A helical glutamate sits at the heart of this site, with nonpolar side chains beside it and several binder residues gathered around it. The target is a retrotransposon gag domain-containing protein from Aromia moschata, possibly a single domain of it, and the binder is a nanobody.

Target: MATSLVISLRGQALEILQSIPEEQQNDYDRIVGSLEIKYGHKYLRQLYQSQIKSRQQRSNESLQEYEADIEQLVHLAYPQAPKDFLEQISIHTFIDELVDTEMQQALRLGRHTQVRVSDALVAALEFKAAKEASRSYKSRRCLNKRA

Starting nanobody: QVQLVESGGGLVQAGGSLRLSCAASGRTFSTIFMGWFRQAQGKEREFVATINWRSGNAYYTNSVKGRFTISRDDATNTVYLQMNSLKPEDTAIYYCAALVRISGDSLMSPRTYDYWGQGTQVTVSS

Predicted structure:
């Protein structure tokens, strides 16, 4: 989506956004095309690679939104790489900056089982399910004993 | 693209058992999770159980742990919910759900699931 690219843009690239008509600034292909004209393919790949290194899960960002943005950035950063390589980079990037540090630790322990980034996302959802079930159980037991 | 049909509901006395089935048809090869939700009269649909199709890992809401078991049969694309030690509080319409594309943030949320069955009534008399 164009939103992820726009959020990732920094200083020097922001001037290109000002040259694109406002109603077209969410047009991913138009934004990418203007950047390629201005900077060339090699510089853009380095820019996307830098964006990956600084990408952090935001507190208001769902796991699915975070994962989807990472996949998009990784494909832009390494357009010639084999699919297996892209998956490994996506998994590493996804886990590295998860906002939930307990989840991050759990996923790192299971890292060897993750072949696709969707495996990491599934593992994150399972971690949440296990954690939520445990919390609800403990709260109900405490309330029952005090009643 | 995926059609879910529940069966096995009915009337049962408290302490009894019931097994629900959910047969999936259509483009089922991409199924990631299948699960069960329930809706009692006047309440919102609530999570009961879900199973990771590939791994067989299962997750349950606390009120059914130890009493309900979710399982799957890959050969028939069917998920089961074995319900033992049934209580009047278990009375609800039970819905089968399938997650094919991850678009939500919680396996316990109905919004995370892409496809739903029509539901089957389970009534537990005291």
């Amino acid at each position: 989506m164009a939103t992820s690219l726009v959020i990732s843009l920094r200083g020097q690239a922001l001037e290109i956004l000002q040259s694109i008509p406002e109603e077209q600034q969410n047009d991913y292909d138009r934004i990418v095309g203007s950047l390629e004209i201005k900077y060339g393919h090699k510089y853009l790949r380095q820019l996307y690679q830098s964006q990956i290194k600084s990408r952090q899960q935001r507190s208001n960002e769902s796991l699915q939104e975070y994962e989807a943005d990472i996949e998009q950035l990784v494909h832009l950063a390494y357009p010639q790489a084999p699919k297996d390589f892209l998956e490994q980079i996506s998994i590493h990037t996804f886990i590295d900056e998860l906002v939930d540090t307990e989840m991050q630790q759990a996923l790192r322990l299971g890292r060897h089982t993750q072949v696709r980034v969707s495996d990491a996302l599934v593992a994150a959802l399972e971690f949440k399910a296990a954690k939520e079930a445990s919390r609800s159980y403990k709260s109900r037991r405490c309330l029952n004993k005090r009643a | 693209q995926v059609q879910l049909v529940e069966s096995g509901g009915g009337l049962v006395q408290a302490g009894g058992s019931l097994r629900l089935s959910c047969a999936a048809s259509g483009r089922t090869f991409s199924t990631i999770f299948m699960g069960w939700f329930r809706q009692a009269q006047g309440k919102e649909r609530e999570f009961v159980a879900t199973i990771n199709w590939r791994s067989g890992n299962a997750y349950y809401t606390n009120s059914v742990k130890g009493r309900f078991t979710i399982s799957r049969d890959d050969a028939t694309n069917t998920v089961y919910l074995q319900m033992n030690s049934l209580k009047p509080e278990d009375t609800a319409i039970y819905y089968c759900a399938a997650l094919v594309r991850i678009s939500g943030d919680s396996l316990m949320s109905p919004r995370t699931y892409d496809y739903w069955g029509q539901g089957t009534q389970v009534t537990v008399s005291s």

All structures and changes in binding here come from computation, not measurement. Numbering runs sequentially along each chain, not by an antibody scheme. Each variant is compared with its parent, the best design so far, and mutated positions are always the binder's.

The first variant has Y to N at position 59 in CDR2 and G to L at position 104 in CDR3. Y59 hydrogen-bonds to that glutamate, target E126, and lies against it and A129, while G104 only grazes target Q64 and L125. The variant is predicted to engage the target far less strongly than the parent. It finds no reliable pose, and either the lost ring or the added bulk could be responsible.

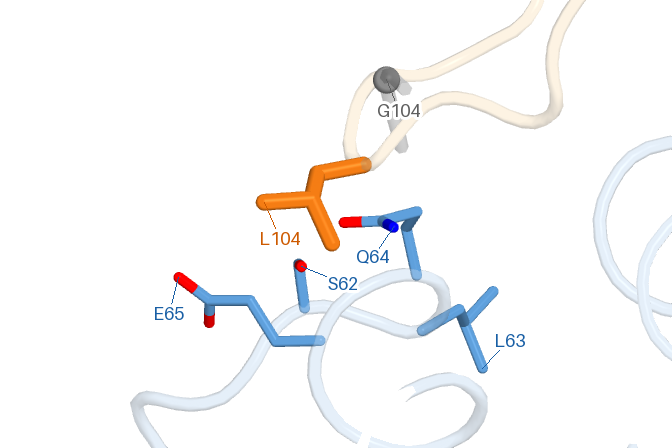
G to L at position 104, overlaid on the parent's pose near target S62, L63, Q64 and E65, with the old side chain gray, the new one orange and the target blue. Here and below, any dashes link polar atoms that lie close in one sampled model; only those that persist from model to model count as bonds in the text.

Next, Y to K at position 59 comes with M to F at position 108, a CDR3 residue resting on target A129 and E132. The pair is predicted to hinder binding severely. No dependable pose emerges. Lysine could in principle pair with E126, but any such benefit fails to rescue this combination.

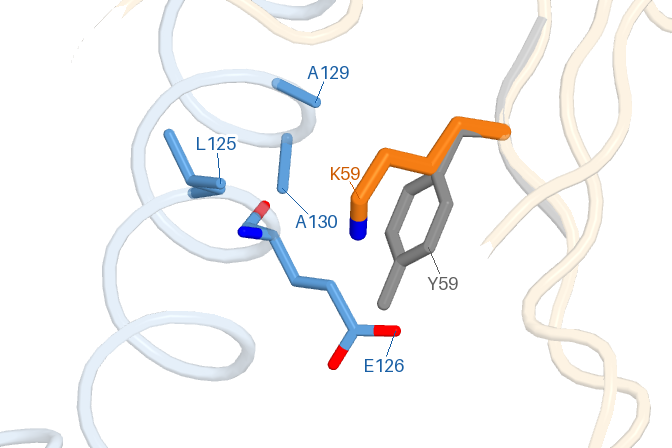
Y to K at position 59, overlaid on the parent's pose near target L125, E126, A129 and A130.

F to M at position 33 in CDR1 joins Y to F at position 59. F33 covers target V122 and E126, and Y59 offers E126 its hydroxyl. The computed result is essentially unaltered binding, and the parent stays. F59 leans on E126 without a hydrogen bond, so the hydroxyl seems dispensable. M33 makes only slight contact, while binder I32 picks up target V122 and binder I102 loses L125.

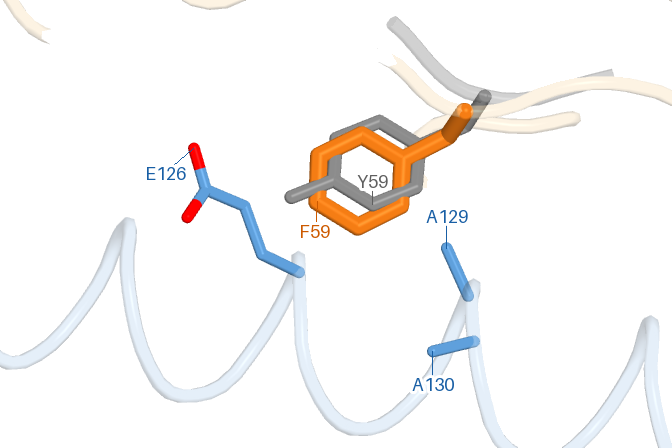
Y to F at position 59, with target E126, A129 and A130.

Y to R at position 59 is paired with L to F at position 107, where the CDR3 leucine sits against target L125 and E126. Next to the parent, this variant is expected to bind far worse. Its placement is unresolved. Both mutations alter the surroundings of E126, and their effects cannot be separated.

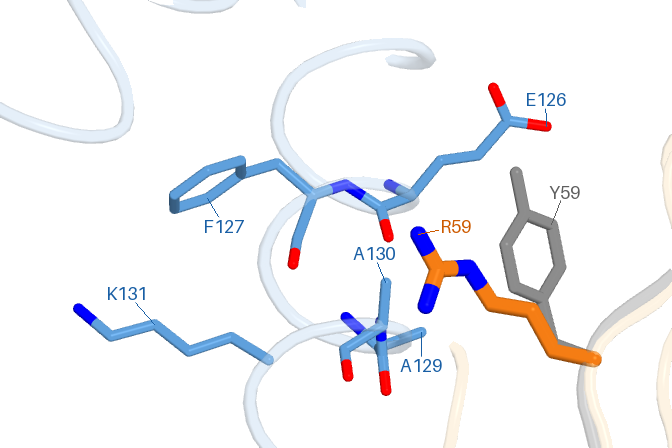
Y to R at position 59, overlaid on the parent's pose near target E126, A129 and A130.

S to T at position 103 changes a CDR3 residue that just brushes target Q64. The variant is predicted to engage the target about as strongly as the parent, which is kept. T103 makes the same faint contact, suggesting that the extra methyl has little to press against.

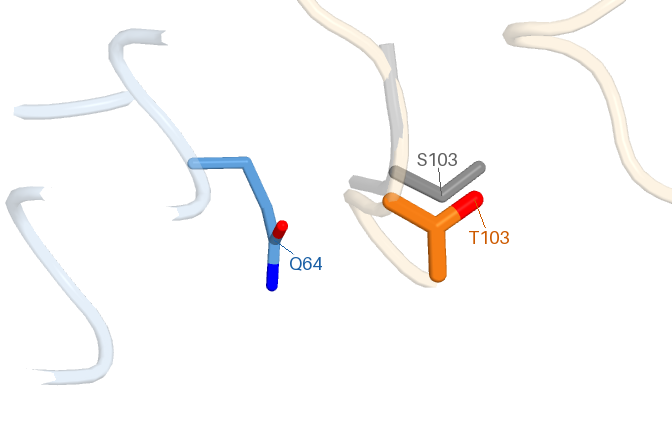
S to T at position 103, with target Q64.

N to F at position 52 in CDR2 accompanies I to S at position 102 in CDR3. N52 hydrogen-bonds to target E126, and I102 nestles against target L121 and L125. In the model, these mutations greatly hinder binding. There is no trustworthy pose. Phenylalanine cannot make the hydrogen bond and serine offers the leucines little nonpolar surface, so either could explain the drop.

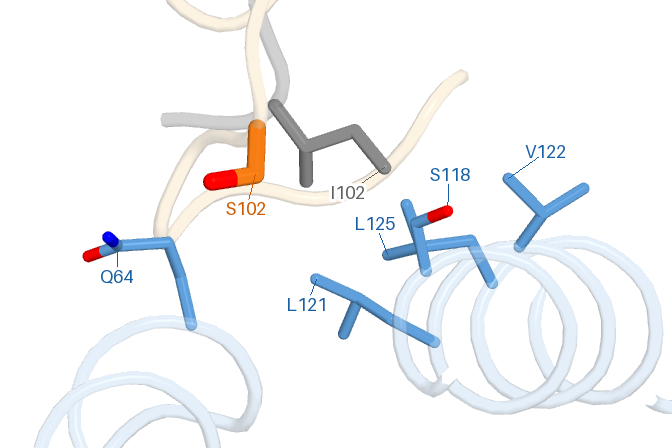
I to S at position 102, overlaid on the parent's pose near target L121, V122 and L125.

Y to L at position 59, alone, replaces the ring that contacts target E126 and A129. What it produces is about the same predicted binding, so the parent remains. L59 still rests on E126. Apparently a sizeable nonpolar side chain is enough here, with neither ring nor hydroxyl required.

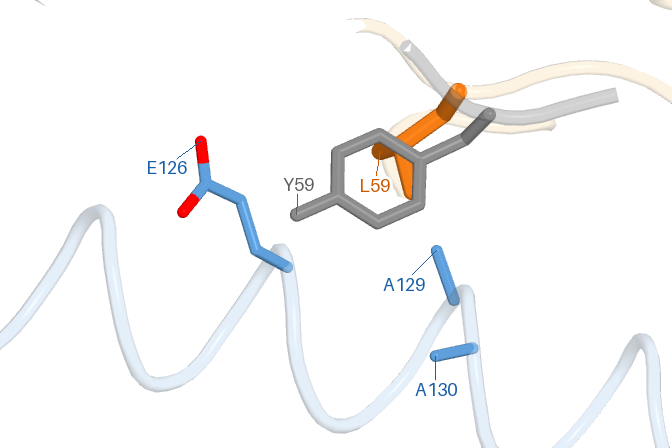
Y to L at position 59, with target E126, A129 and A130.

Y to K at position 59 returns with L to M at position 107; both original residues touch target E126. Against the parent, the variant is modelled to bind far worse. No pose is convincing. Lysine now fares poorly with two different partners, which casts suspicion on it without isolating it.

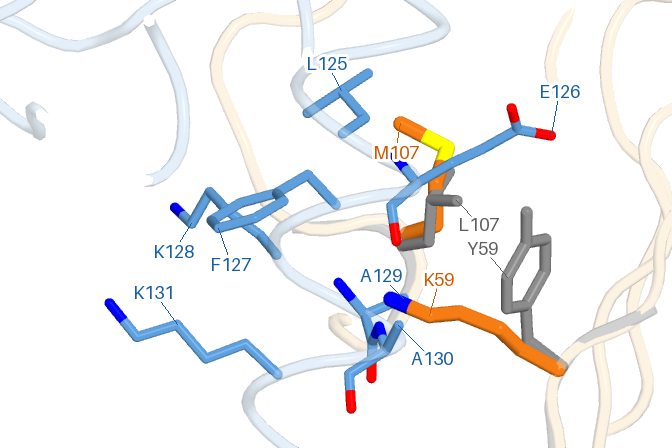
Y to K at position 59 and L to M at position 107, overlaid on the parent's pose along target L125 to K131.

G to Q at position 104 adds a side chain where glycine skims target Q64 and L125. This variant is predicted to engage the target more strongly than the parent, and takes its place. Q104 itself hardly reaches L125. However, neighboring binder D105, already hydrogen-bonded to the backbone of target L63, gains a bond to the backbone of Q64. Replacing the flexible glycine may settle the loop in a shape that suits D105.

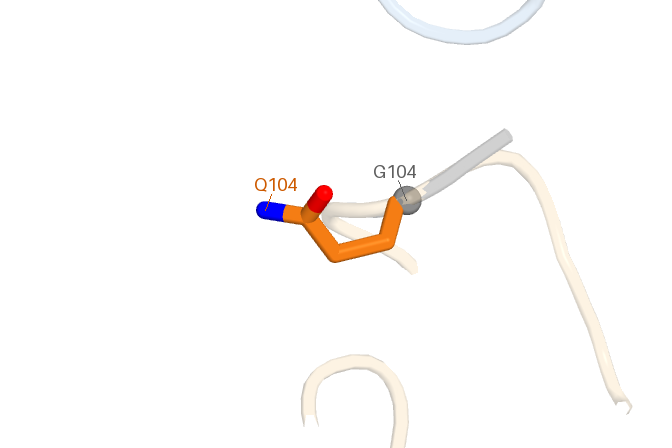
G to Q at position 104, with no target residue close enough to be drawn.

On this parent, Y to L at position 59 is combined with S to T at position 103. Y59 bonds to target E126, and S103 lightly touches Q64. Together the mutations are predicted to help binding, and both carry forward. L59 grazes target E126, A129 and A130, T103 still brushes Q64, and binder I102 gains contact with Q64. A small CDR3 shift may contribute. Each mutation was neutral alone before Q104 arrived, so neither can take sole credit.

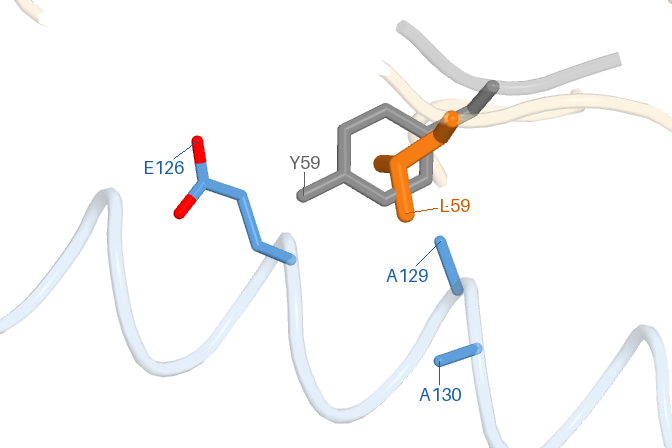
Y to L at position 59, with target E126, A129 and A130.

N to L at position 52 comes with D to S at position 105. N52 bonds to target E126. D105 forms a salt bridge with target K128, makes its two backbone hydrogen bonds, and touches S62 and L125. The computed outcome is much weaker binding. The variant has no settled pose, plausibly because polar anchors are removed in two loops at once.

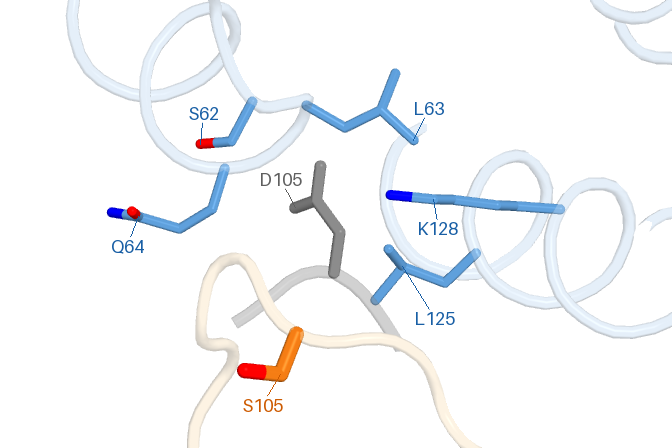
D to S at position 105, overlaid on the parent's pose near target S62, L63, Q64, L125 and K128.

I to L at position 102 and D to W at position 105 alter both the contact with target Q64, L121 and L125 and the bridge to K128. Compared with the parent, the variant is expected to bind far worse. It cannot be placed reliably. A bulky, uncharged tryptophan in the aspartate's niche is the likelier cause, though leucine is untested alone.

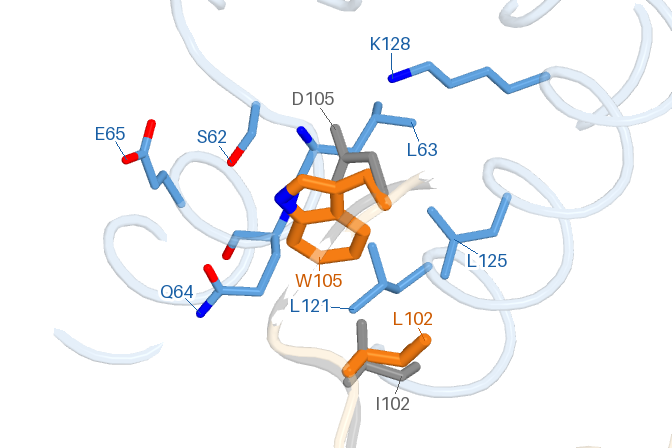
D to W at position 105 and I to L at position 102, overlaid on the parent's pose near target L63, Q64, L121, L125 and K128.

L to N at position 59 is paired with D to T at position 105. L59 sits lightly by target E126, while D105 links K128 to the backbone of L63 and Q64. The variant is predicted to engage the target far less strongly than the parent. Its pose is uncertain. Threonine, like serine and tryptophan, lacks the charge to pair with K128, but N59 may also contribute.

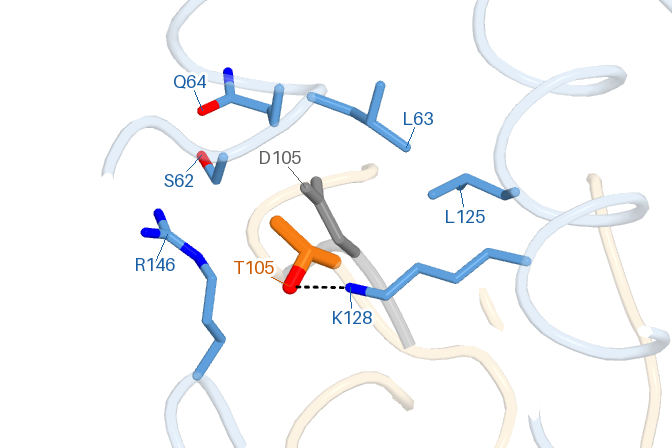
D to T at position 105, overlaid on the parent's pose near target S62, L63, Q64, L125 and K128.

R to K at position 54 in CDR2 joins D to Q at position 114 in CDR3. R54 forms a salt bridge with target D119 but lies near the like-charged R116; D114 has no lasting target contact. The pair is predicted to help binding and enters the new parent. K54 keeps both the bridge and the proximity to R116, and Q114 stays off the interface. The contacts do not explain the gain or assign it to either mutation.

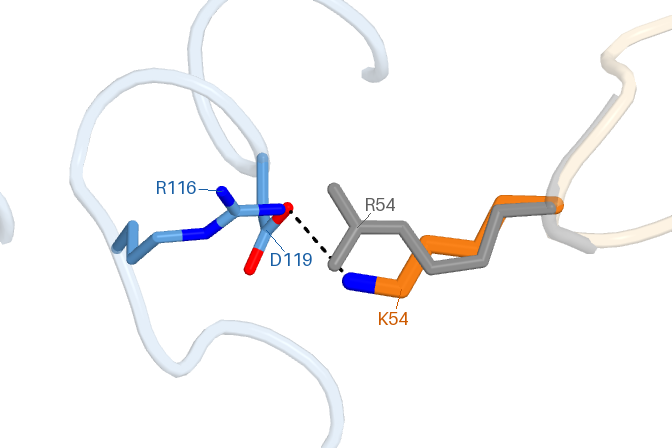
R to K at position 54, with target R116 and D119.

S to N at position 55 in CDR2 accompanies I to F at position 102. S55 skims target E126, and I102 fits against Q64, L121 and L125. These mutations produce much weaker predicted binding. N55 remains marginal, while F102 keeps both leucines, adds V122 and loses Q64. The larger ring may displace CDR3, although an effect of N55 cannot be excluded.

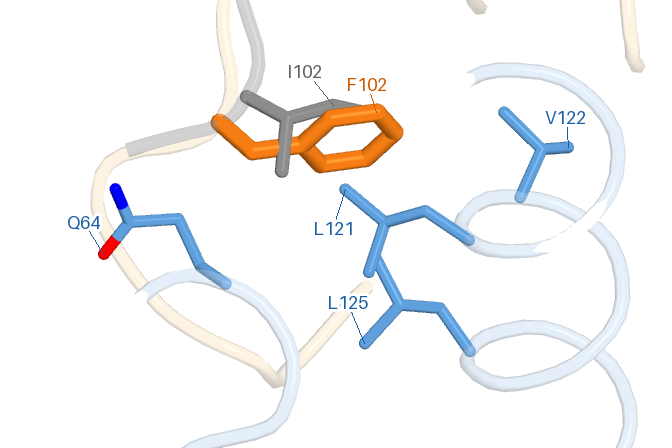
I to F at position 102, with target Q64, L121, V122 and L125.

N to D at position 52 changes only the residue whose amide hydrogen-bonds to target E126. Next to the parent, the variant is modelled to bind far worse. No credible pose remains. Aspartate is nearly the same size, but it cannot donate that bond and probably repels the glutamate. The phenylalanine and leucine tried here also lack a side-chain donor.

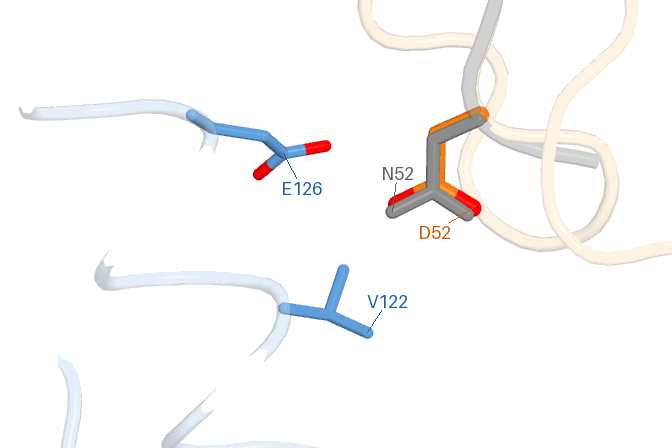
N to D at position 52, overlaid on the parent's pose near target V122 and E126.

The best design overall carries K54, L59, T103, Q104 and Q114. It is predicted to bind far better than the start, with moderate confidence in its interface. In this model, binder L59 rests on target E126, and framework N62 hydrogen-bonds to the backbone of target A133.

Final nanobody: QVQLVESGGGLVQAGGSLRLSCAASGRTFSTIFMGWFRQAQGKEREFVATINWKSGNALYTNSVKGRFTISRDDATNTVYLQMNSLKPEDTAIYYCAALVRITQDSLMSPRTYQYWGQGTQVTVSS

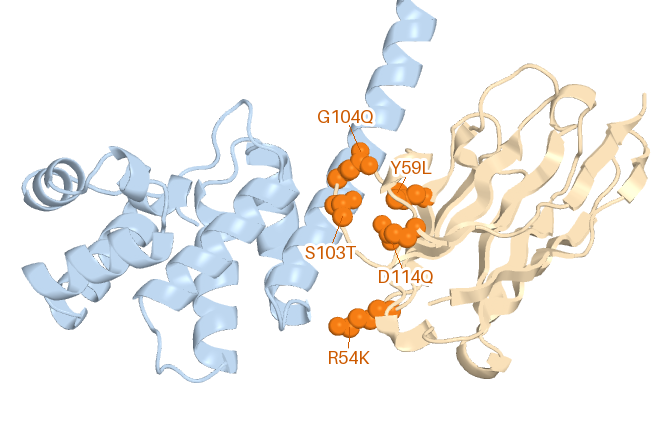
The whole final complex, with the target pale blue, the binder pale orange and the side chains that differ from the start as orange spheres.

The predictions favor a binder with two polar anchors: asparagine at position 52, donating a hydrogen bond to target E126, and aspartate at position 105, meeting target K128 and the backbone of L63 and Q64. Between them, binder F33, I102, L107 and M108 supply nonpolar cover for target L121, V122, L125 and A129. Position 59 accepts tyrosine, phenylalanine or leucine, position 54 offers target D119 a positive charge, and glutamine is preferred over glycine at position 104.

The clearest thing to avoid is an acidic residue at position 52. The predictions also disfavor losing the aspartate at 105, placing asparagine, lysine or arginine at 59, replacing I102, or putting phenylalanine at 107 or 108, though each of these was tested only alongside another mutation.